How can a small protein grip a surface on which oily side chains lie among charged groups and exposed backbone? It has to cover the hydrophobic parts without stranding polar groups away from water. That was the problem posed by our target, a YcgL domain-containing protein from Gammaproteobacteria.

The target sequence: MNCYVYKGAKKDDYYLFLPDEFEESAPPAALPEVILQLLGELSLVVEVELTADRKLPQADVSQVIGDIQSQGFYLQMPKKDMRAEEAQYFN

The starting minibinder, 88 residues long: SNSPKKLKSVKDKKKYMKKTIKKIDEYAKRFPNVKLVKNLVYLELKLIRERVGVGFKIDFSGVETSKELKKFVKKVKKEIRKKIKKLN

This is the structural model for those sequences.
């Protein structure tokens, strides 16, 4: 499957994987607005063909394909944010 | 630095937080992936902190199953409603 990888202007370590190019004037209906609000302006990093044997630097390709097919996107969050915030509270 | 716009009036702050409760409920219904829903809830609470100036003391640990997620979402919504009532 073809995939477009984006980064946001506000968050350096977050990456958003989409099946189609992002159009700011017509964002994908499947993509929660909260992701766009926190990432800010999206910039294309790479266009890549995802196959079962492709290696991604910081993501499991099977998970990426599964998420895109089931929910229309894949959001890569920094491992630090995912673990450090899991037991925390917002003050 | 394109921070989310801060809300100014109490009316707008309450409206935003009530809308967030609805969004969190929709995320839990729409997305079967527990980790994704937890992350979306985290992001929504972070936006409330940034736009409204209201923080929360919510424990995200131990939420792994769909049953645990449902209980967690109920707790989050309850905490948001408490903060809505305290806005002046």
């Amino acid at each position: 499957m073809n995939c477009y990888v984006y980064k946001g202007a506000k968050k350096d370590d977050y990456y958003l994987f989409l099946p189609d190019e992002f159009e700011e004037s017509a964002p994908p209906a499947a993509l929660p607005e909260v992701i766009l609000q926190l990432l800010g302006e999206l910039s294309l990093v790479v266009e890549v063909e995802l196959t079962a044997d492709r290696k991604l630097p910081q993501a499991d390709v099977s998970q990426v394909i599964g998420d895109i097919q089931s929910q229309g996107f894949y959001l890569q969050m920094p491992k630090k944010d995912m673990r450090a915030e899991e037991a925390q509270y917002f003050n | 630095s394109n921070s989310p716009k801060k809300l100014k009036s109490v009316k707008d702050k309450k409206k935003y937080m009530k809308k967030t409760i609805k969004k969190i409920d929709e995320y839990a219904k729409r997305f079967p992936n527990v980790k994704l829903v937890k992350n979306l809830v985290y992001l929504e609470l972070k936006l409330i902190r940034e736009r409204v100036g209201v923080g929360f003391k919510i424990d995200f640990s131990g939420v792994e199953t769909s049953k645990e997620l449902k209980k967690f979402v109920k707790k989050v919504k309850k905490e948001i409603r408490k903060k809505i009532k305290k806005l002046n």

Every structure and outcome here was predicted by computer, and none was tested at the bench. Each mutant was made from the best binder so far, which I will call the parent sequence.

## Mutant 1: E44M+F56I

With E44M+F56I, affinity for the target was predicted to increase, and this became the parent sequence. Met44, in the binder's second helix, lay against target Val34 just as glutamate had. In a binder loop, Phe56 had touched target Phe90 and shared a backbone hydrogen bond with it, whereas Ile56 kept no lasting contact. Meanwhile, binder Tyr27 gained hydrogen bonds to the backbone of target Glu33 and Val34. Those may have helped, but neither substitution could take the credit alone.

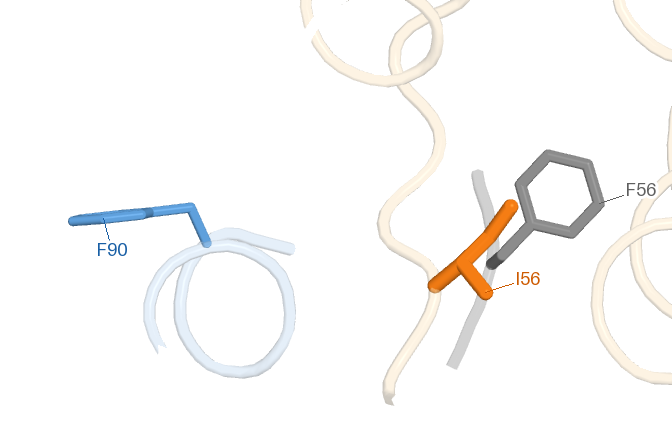
F56I beside target Phe90, with the old side chain in gray, the new one in orange and the target in blue. Here and below, any dashes link polar atoms that lie close in one sampled model; the text counts only contacts that most of the models share.

## Mutant 2: K23R+M44E

K23R+M44E was evaluated for its effect on binding, and the computed call was unfavorable. Lys23, in the binder's first helix, had formed a salt bridge with target Glu33, which arginine did not maintain despite its matching charge. Binder Glu44 still met target Val34, but Tyr27 of the binder lost its new hydrogen bonds. Those polar losses offered a plausible explanation, and the parent sequence stood.

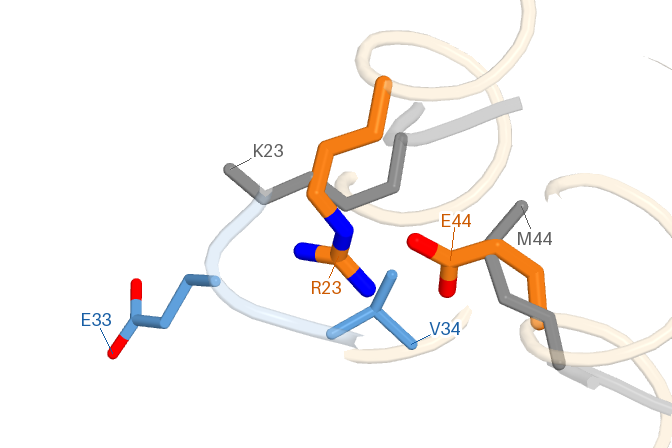
K23R+M44E with target Glu33 and Val34.

## Mutant 3: D25E+N39L

The bottom line on D25E+N39L was improved predicted binding, and both substitutions were carried forward. Binder position 25, in the first helix, had no regular partner before or after. In the second helix, Asn39 had rested on target Met77, and leucine reached both Met77 and Met82. The binder shifted, giving up its salt bridge to target Glu33. Leucine suits methionine neighbors better than a polar amide does, so I suspected N39L, although it was not tested alone.

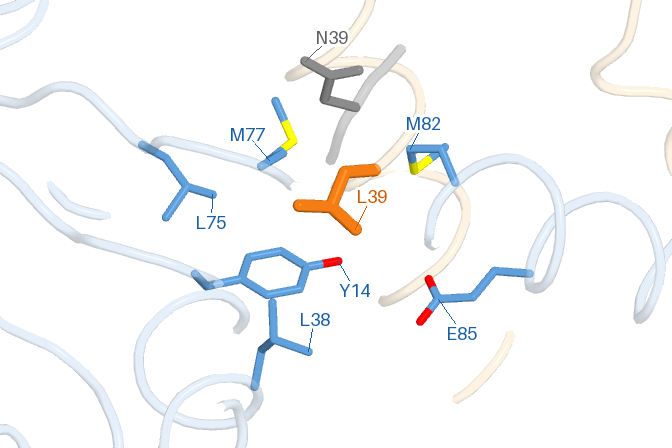
N39L among target Leu38, Leu75, Met77 and Met82.

## Mutant 4: K35Q+L39N

On this prediction, K35Q+L39N made binding far weaker, and the pair was dropped. Lys35 of the binder's second helix had leaned on target Met77, and glutamine let go of it. Binder Asn39 kept target Met77 but lost Met82, and the pose moved. Both substitutions thinned the hydrocarbon cover over these methionines, which probably accounted for the decline.

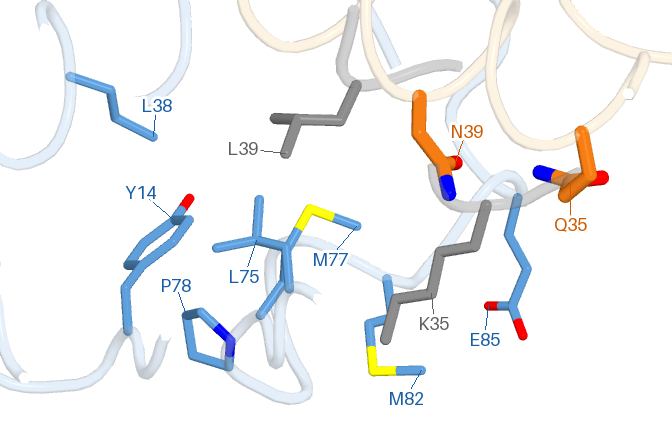
K35Q+L39N near target Met77, Pro78 and Met82.

## Mutant 5: M44E

What was modeled here was M44E alone, and it appeared to enhance binding, so it entered the parent sequence. Binder Met44 had by now only grazed target Val34, while the restored glutamate settled against it. Binder Arg30 also gained a hydrogen bond to the backbone of target Gln71, although binder Leu39 lost target Met82. This same substitution had been part of an unfavorable pair earlier. Either K23R had caused that setback, or the preference at position 44 had changed with the pose.

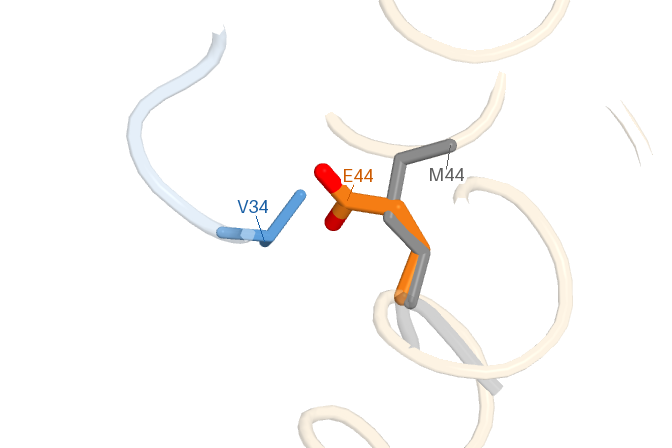
M44E next to target Val34.

## Mutant 6: L36E+L43A

The modeled complex suggested that L36E+L43A loosened binding relative to the parent sequence, which was retained. Both positions lay in the binder's second helix. Glu36 preserved leucine's contact with target Phe73 and added a hydrogen bond to target Gln71. Leu43 had spanned target Val34 and Leu38, but alanine reached only Val34. The new bond apparently could not pay for the lost packing, the charge beside an aromatic ring, or both.

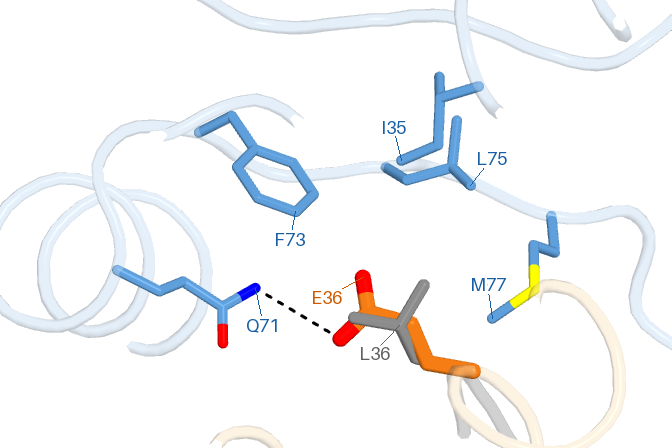
L36E with target Ile35, Gln71 and Phe73.

## Mutant 7: L39M+Y42H

With L39M+Y42H, affinity was expected to decrease, so neither was kept. Binder Met39 extended beyond target Met77 to Leu38, Leu75 and Met82. One helical turn along, binder Tyr42 had touched target Arg83 and Phe90, and histidine exchanged Arg83 for Met82. Binder Lys38 even gained a salt bridge to target Glu86. These richer contacts did not explain the result.

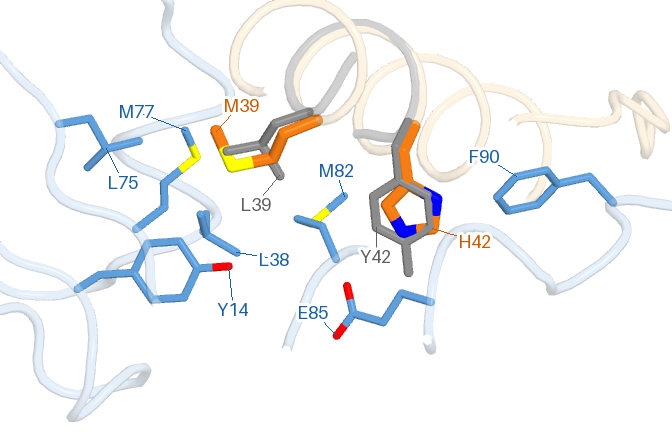
L39M+Y42H amid target Leu38, Leu75, Met77, Met82 and Phe90.

## Mutant 8: L43Y

When L43Y was evaluated, the call on predicted binding was about neutral, and the parent sequence stayed. The binder's new tyrosine held on to target Leu38, gave up Val34 and formed a hydrogen bond with target Lys11. There seemed to be room for a larger side chain here, with polar gains roughly offsetting lost packing.

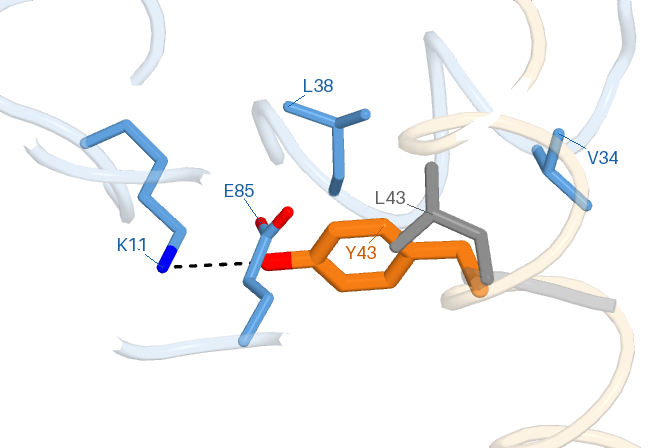
L43Y with target Lys11, Val34 and Leu38.

## Mutant 9: I58L+F60Q

The bottom line on I58L+F60Q was that modeled binding was essentially unaffected, and the pair was not adopted. Neither of these binder loop positions had engaged the target consistently. Leu58 still did not, while Gln60 touched target Glu86 and hydrogen-bonded to it. Such a bond may bring little when it merely replaces bonds to water.

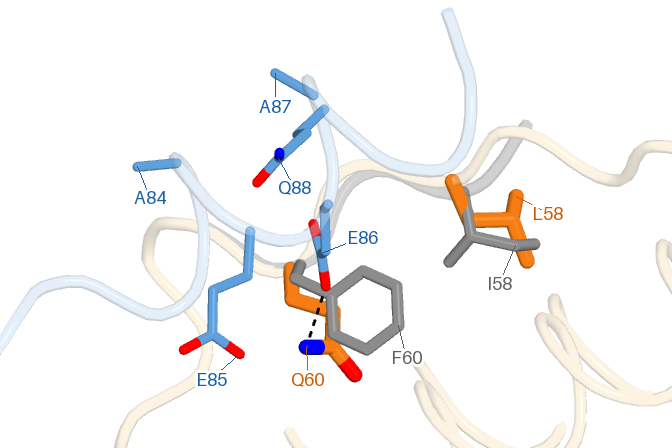
I58L+F60Q alongside target Ala84 through Gln88.

## Mutant 10: L40Y+F60M

On this prediction, L40Y+F60M made binding much weaker, and it was set aside. Leu40, in the binder's second helix, had nestled against target Pro32 and Ile35, whereas binder Phe60 had no stable partner. The mutant could not be placed reliably on the target, so its contacts were unknown. My tentative reading was that tyrosine was too bulky or polar for leucine's place.

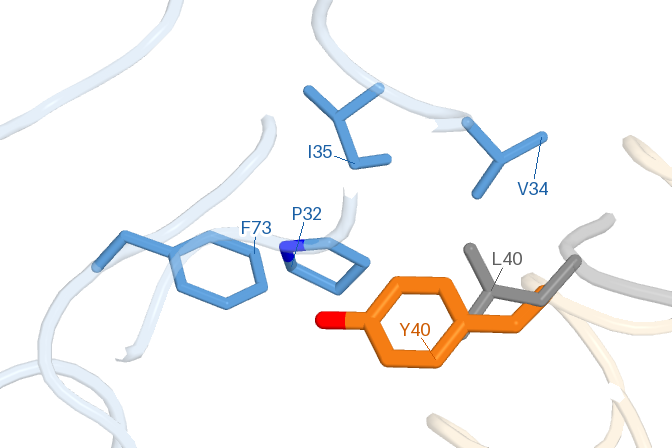
L40Y with target Pro32, Val34, Ile35 and Phe73.

## Mutant 11: L36V+L39N

The case modeled next was L36V+L39N, which appeared to impair binding severely and was discarded. Binder Leu36 and Leu39 had covered target Phe73 and Met77, respectively. Again, no trustworthy arrangement of the complex emerged. Shortening one leucine and making the other polar presumably eroded the helix's hydrophobic face. Both mutants that restored Asn39 had now fared badly, though each carried a second substitution.

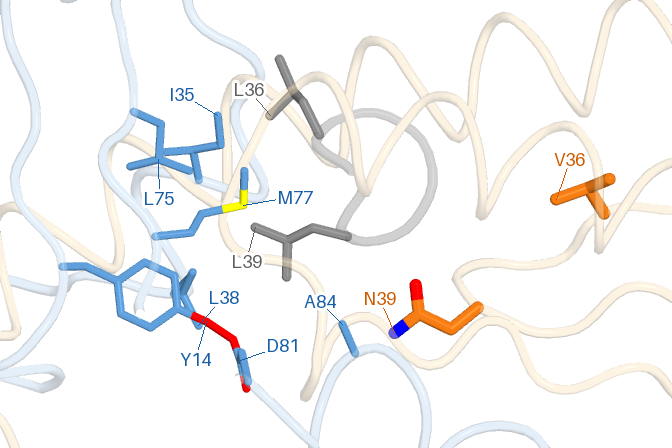
L36V+L39N laid onto the parent's pose, near target Ile35, Leu38, Leu75 and Met77.

## Mutant 12: D59Y

The modeled complex suggested that D59Y greatly loosened binding, and the parent sequence remained. Asp59, in a binder loop, had made no persistent contact, and tyrosine merely brushed target Gln88 and Tyr89. Yet the binder moved, separating its Tyr27 from target Pro32 and its Arg30 from target Ala30. The aspartate may have supported the loop's shape or supplied a useful charge; the local contacts did not say.

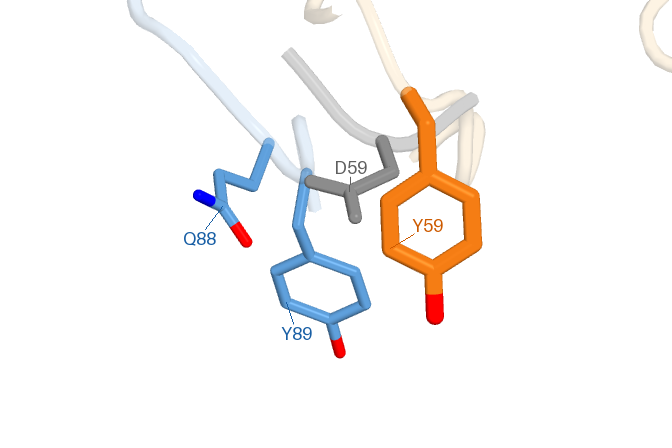
D59Y beside target Gln88 and Tyr89.

## Mutant 13: R49Y+K57Q

With R49Y+K57Q, affinity was predicted to stay about where it was, and neither was carried forward. Arg49, in the binder's second helix, had lacked a steady partner, and tyrosine only skimmed target Asn91. Binder loop residue Lys57 had lain against Asn91 and bonded to its backbone, and glutamine lost both interactions. That attachment to the target's tail therefore looked dispensable.

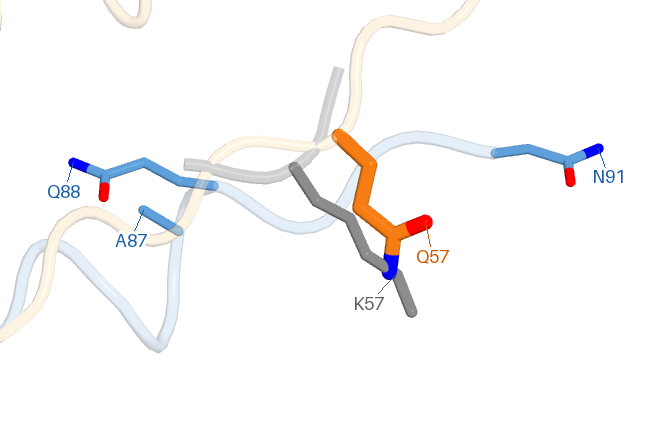
K57Q with target Ala87, Gln88 and Asn91.

## Mutant 14: F31Y+I58T

F31Y+I58T was assessed for binding, and the computed verdict was unfavorable, leaving the parent sequence in place. Phe31, in the loop between the binder's first two helices, had contacted target Pro32, Gln71 and Phe73. Tyrosine scarcely reached Pro32, and in the shifted complex binder Tyr27 and Arg30 lost their hold on target Pro32 and Ala30. Binder position 58 remained out of steady contact, so the added hydroxyl at position 31 seemed the likelier cause.

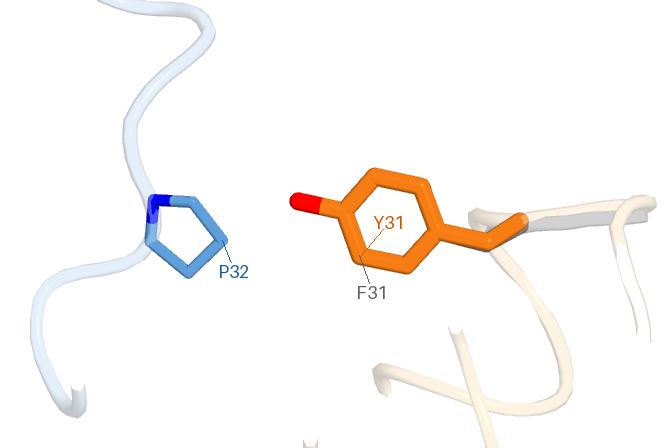
F31Y near target Pro32, with the old binder laid onto the new pose.

## Mutant 15: F31W+R49K

The bottom line on F31W+R49K was far poorer predicted binding, and it was rejected. Binder Trp31 retained target Pro32 and Gln71 but lost Phe73. The pose changed, and binder Arg30 lost its hydrogen bonds to the backbone of target Ala30 and Gln71. Neither residue at binder position 49 engaged the target. Taken with the tyrosine result, this suggested a site that fitted phenylalanine and disfavored larger, more polar rings.

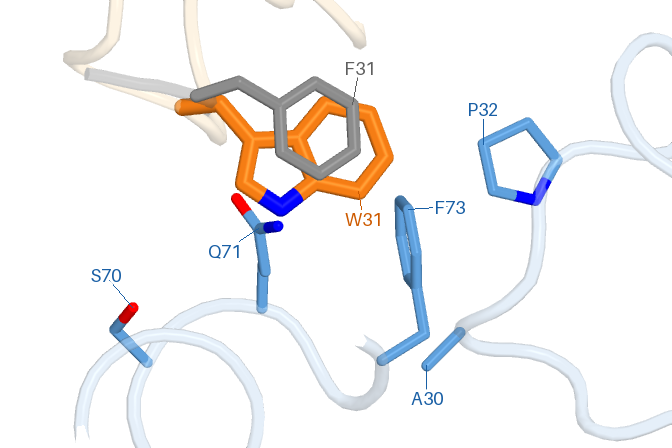
F31W among target Ala30, Pro32, Gln71 and Phe73.

## Mutant 16: K57N+F60M

On this prediction, K57N+F60M made binding little different, and the parent sequence was kept. In the binder loop, Asn57 surrendered lysine's hold on target Asn91 and only glanced off target Tyr89. Met60 found target Phe90, where phenylalanine had had no steady contact. These exchanges apparently canceled out or mattered little.

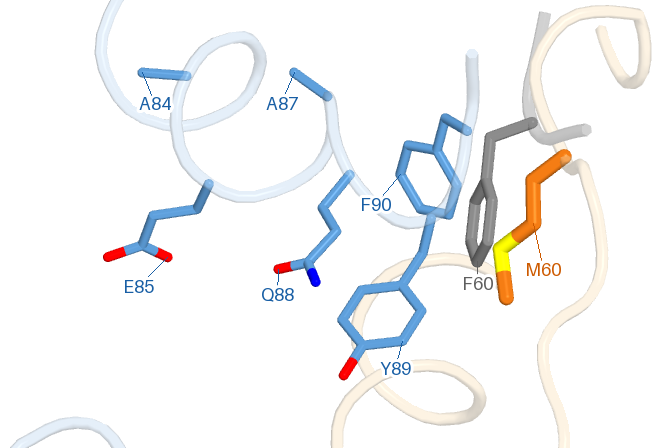
F60M near target Gln88, Tyr89 and Phe90.

## What this target wanted

The best design overall was mutant 5, which carried D25E+N39L+F56I relative to the start, with position 44 back at glutamate. It was predicted to bind far better than the starting design, and its interface was modeled with confidence.

Its sequence: SNSPKKLKSVKDKKKYMKKTIKKIEEYAKRFPNVKLVKLLVYLELKLIRERVGVGIKIDFSGVETSKELKKFVKKVKKEIRKKIKKLN

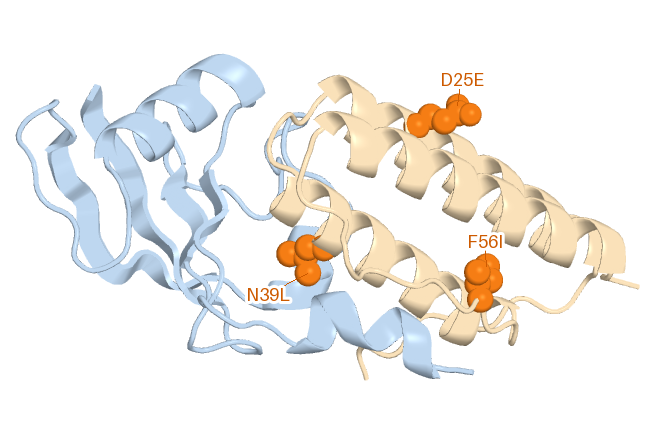
The whole final complex, with the target in pale blue, the binder in pale orange and the D25E+N39L+F56I side chains as orange spheres.

The predictions favored a hydrophobic face on the binder's second helix, with Leu36 on target Phe73, Leu39 on target Met77, Leu40 on target Pro32 and Ile35, and Leu43 on target Val34 and Leu38. Position 43 also tolerated tyrosine. Around these, the binder offered long or aromatic side chains with polar ends: Lys35 on target Met77, Tyr42 on target Arg83 and Phe90, and Glu44 on target Val34. Beside that face, the predictions preferred binder Phe31 against target Pro32, Gln71 and Phe73, supported by binder Tyr27 on the same proline and binder Arg30 bonding to the target backbone.

They disfavored mutants with larger rings at binder position 31, tyrosine at 40, or smaller or more polar residues along the leucine face, although those lessons came from paired substitutions. New contacts with the target's tail brought no clear predicted benefit. Yet replacing binder Asp59 with tyrosine was very costly, so even a residue with no steady target contact could be worth keeping.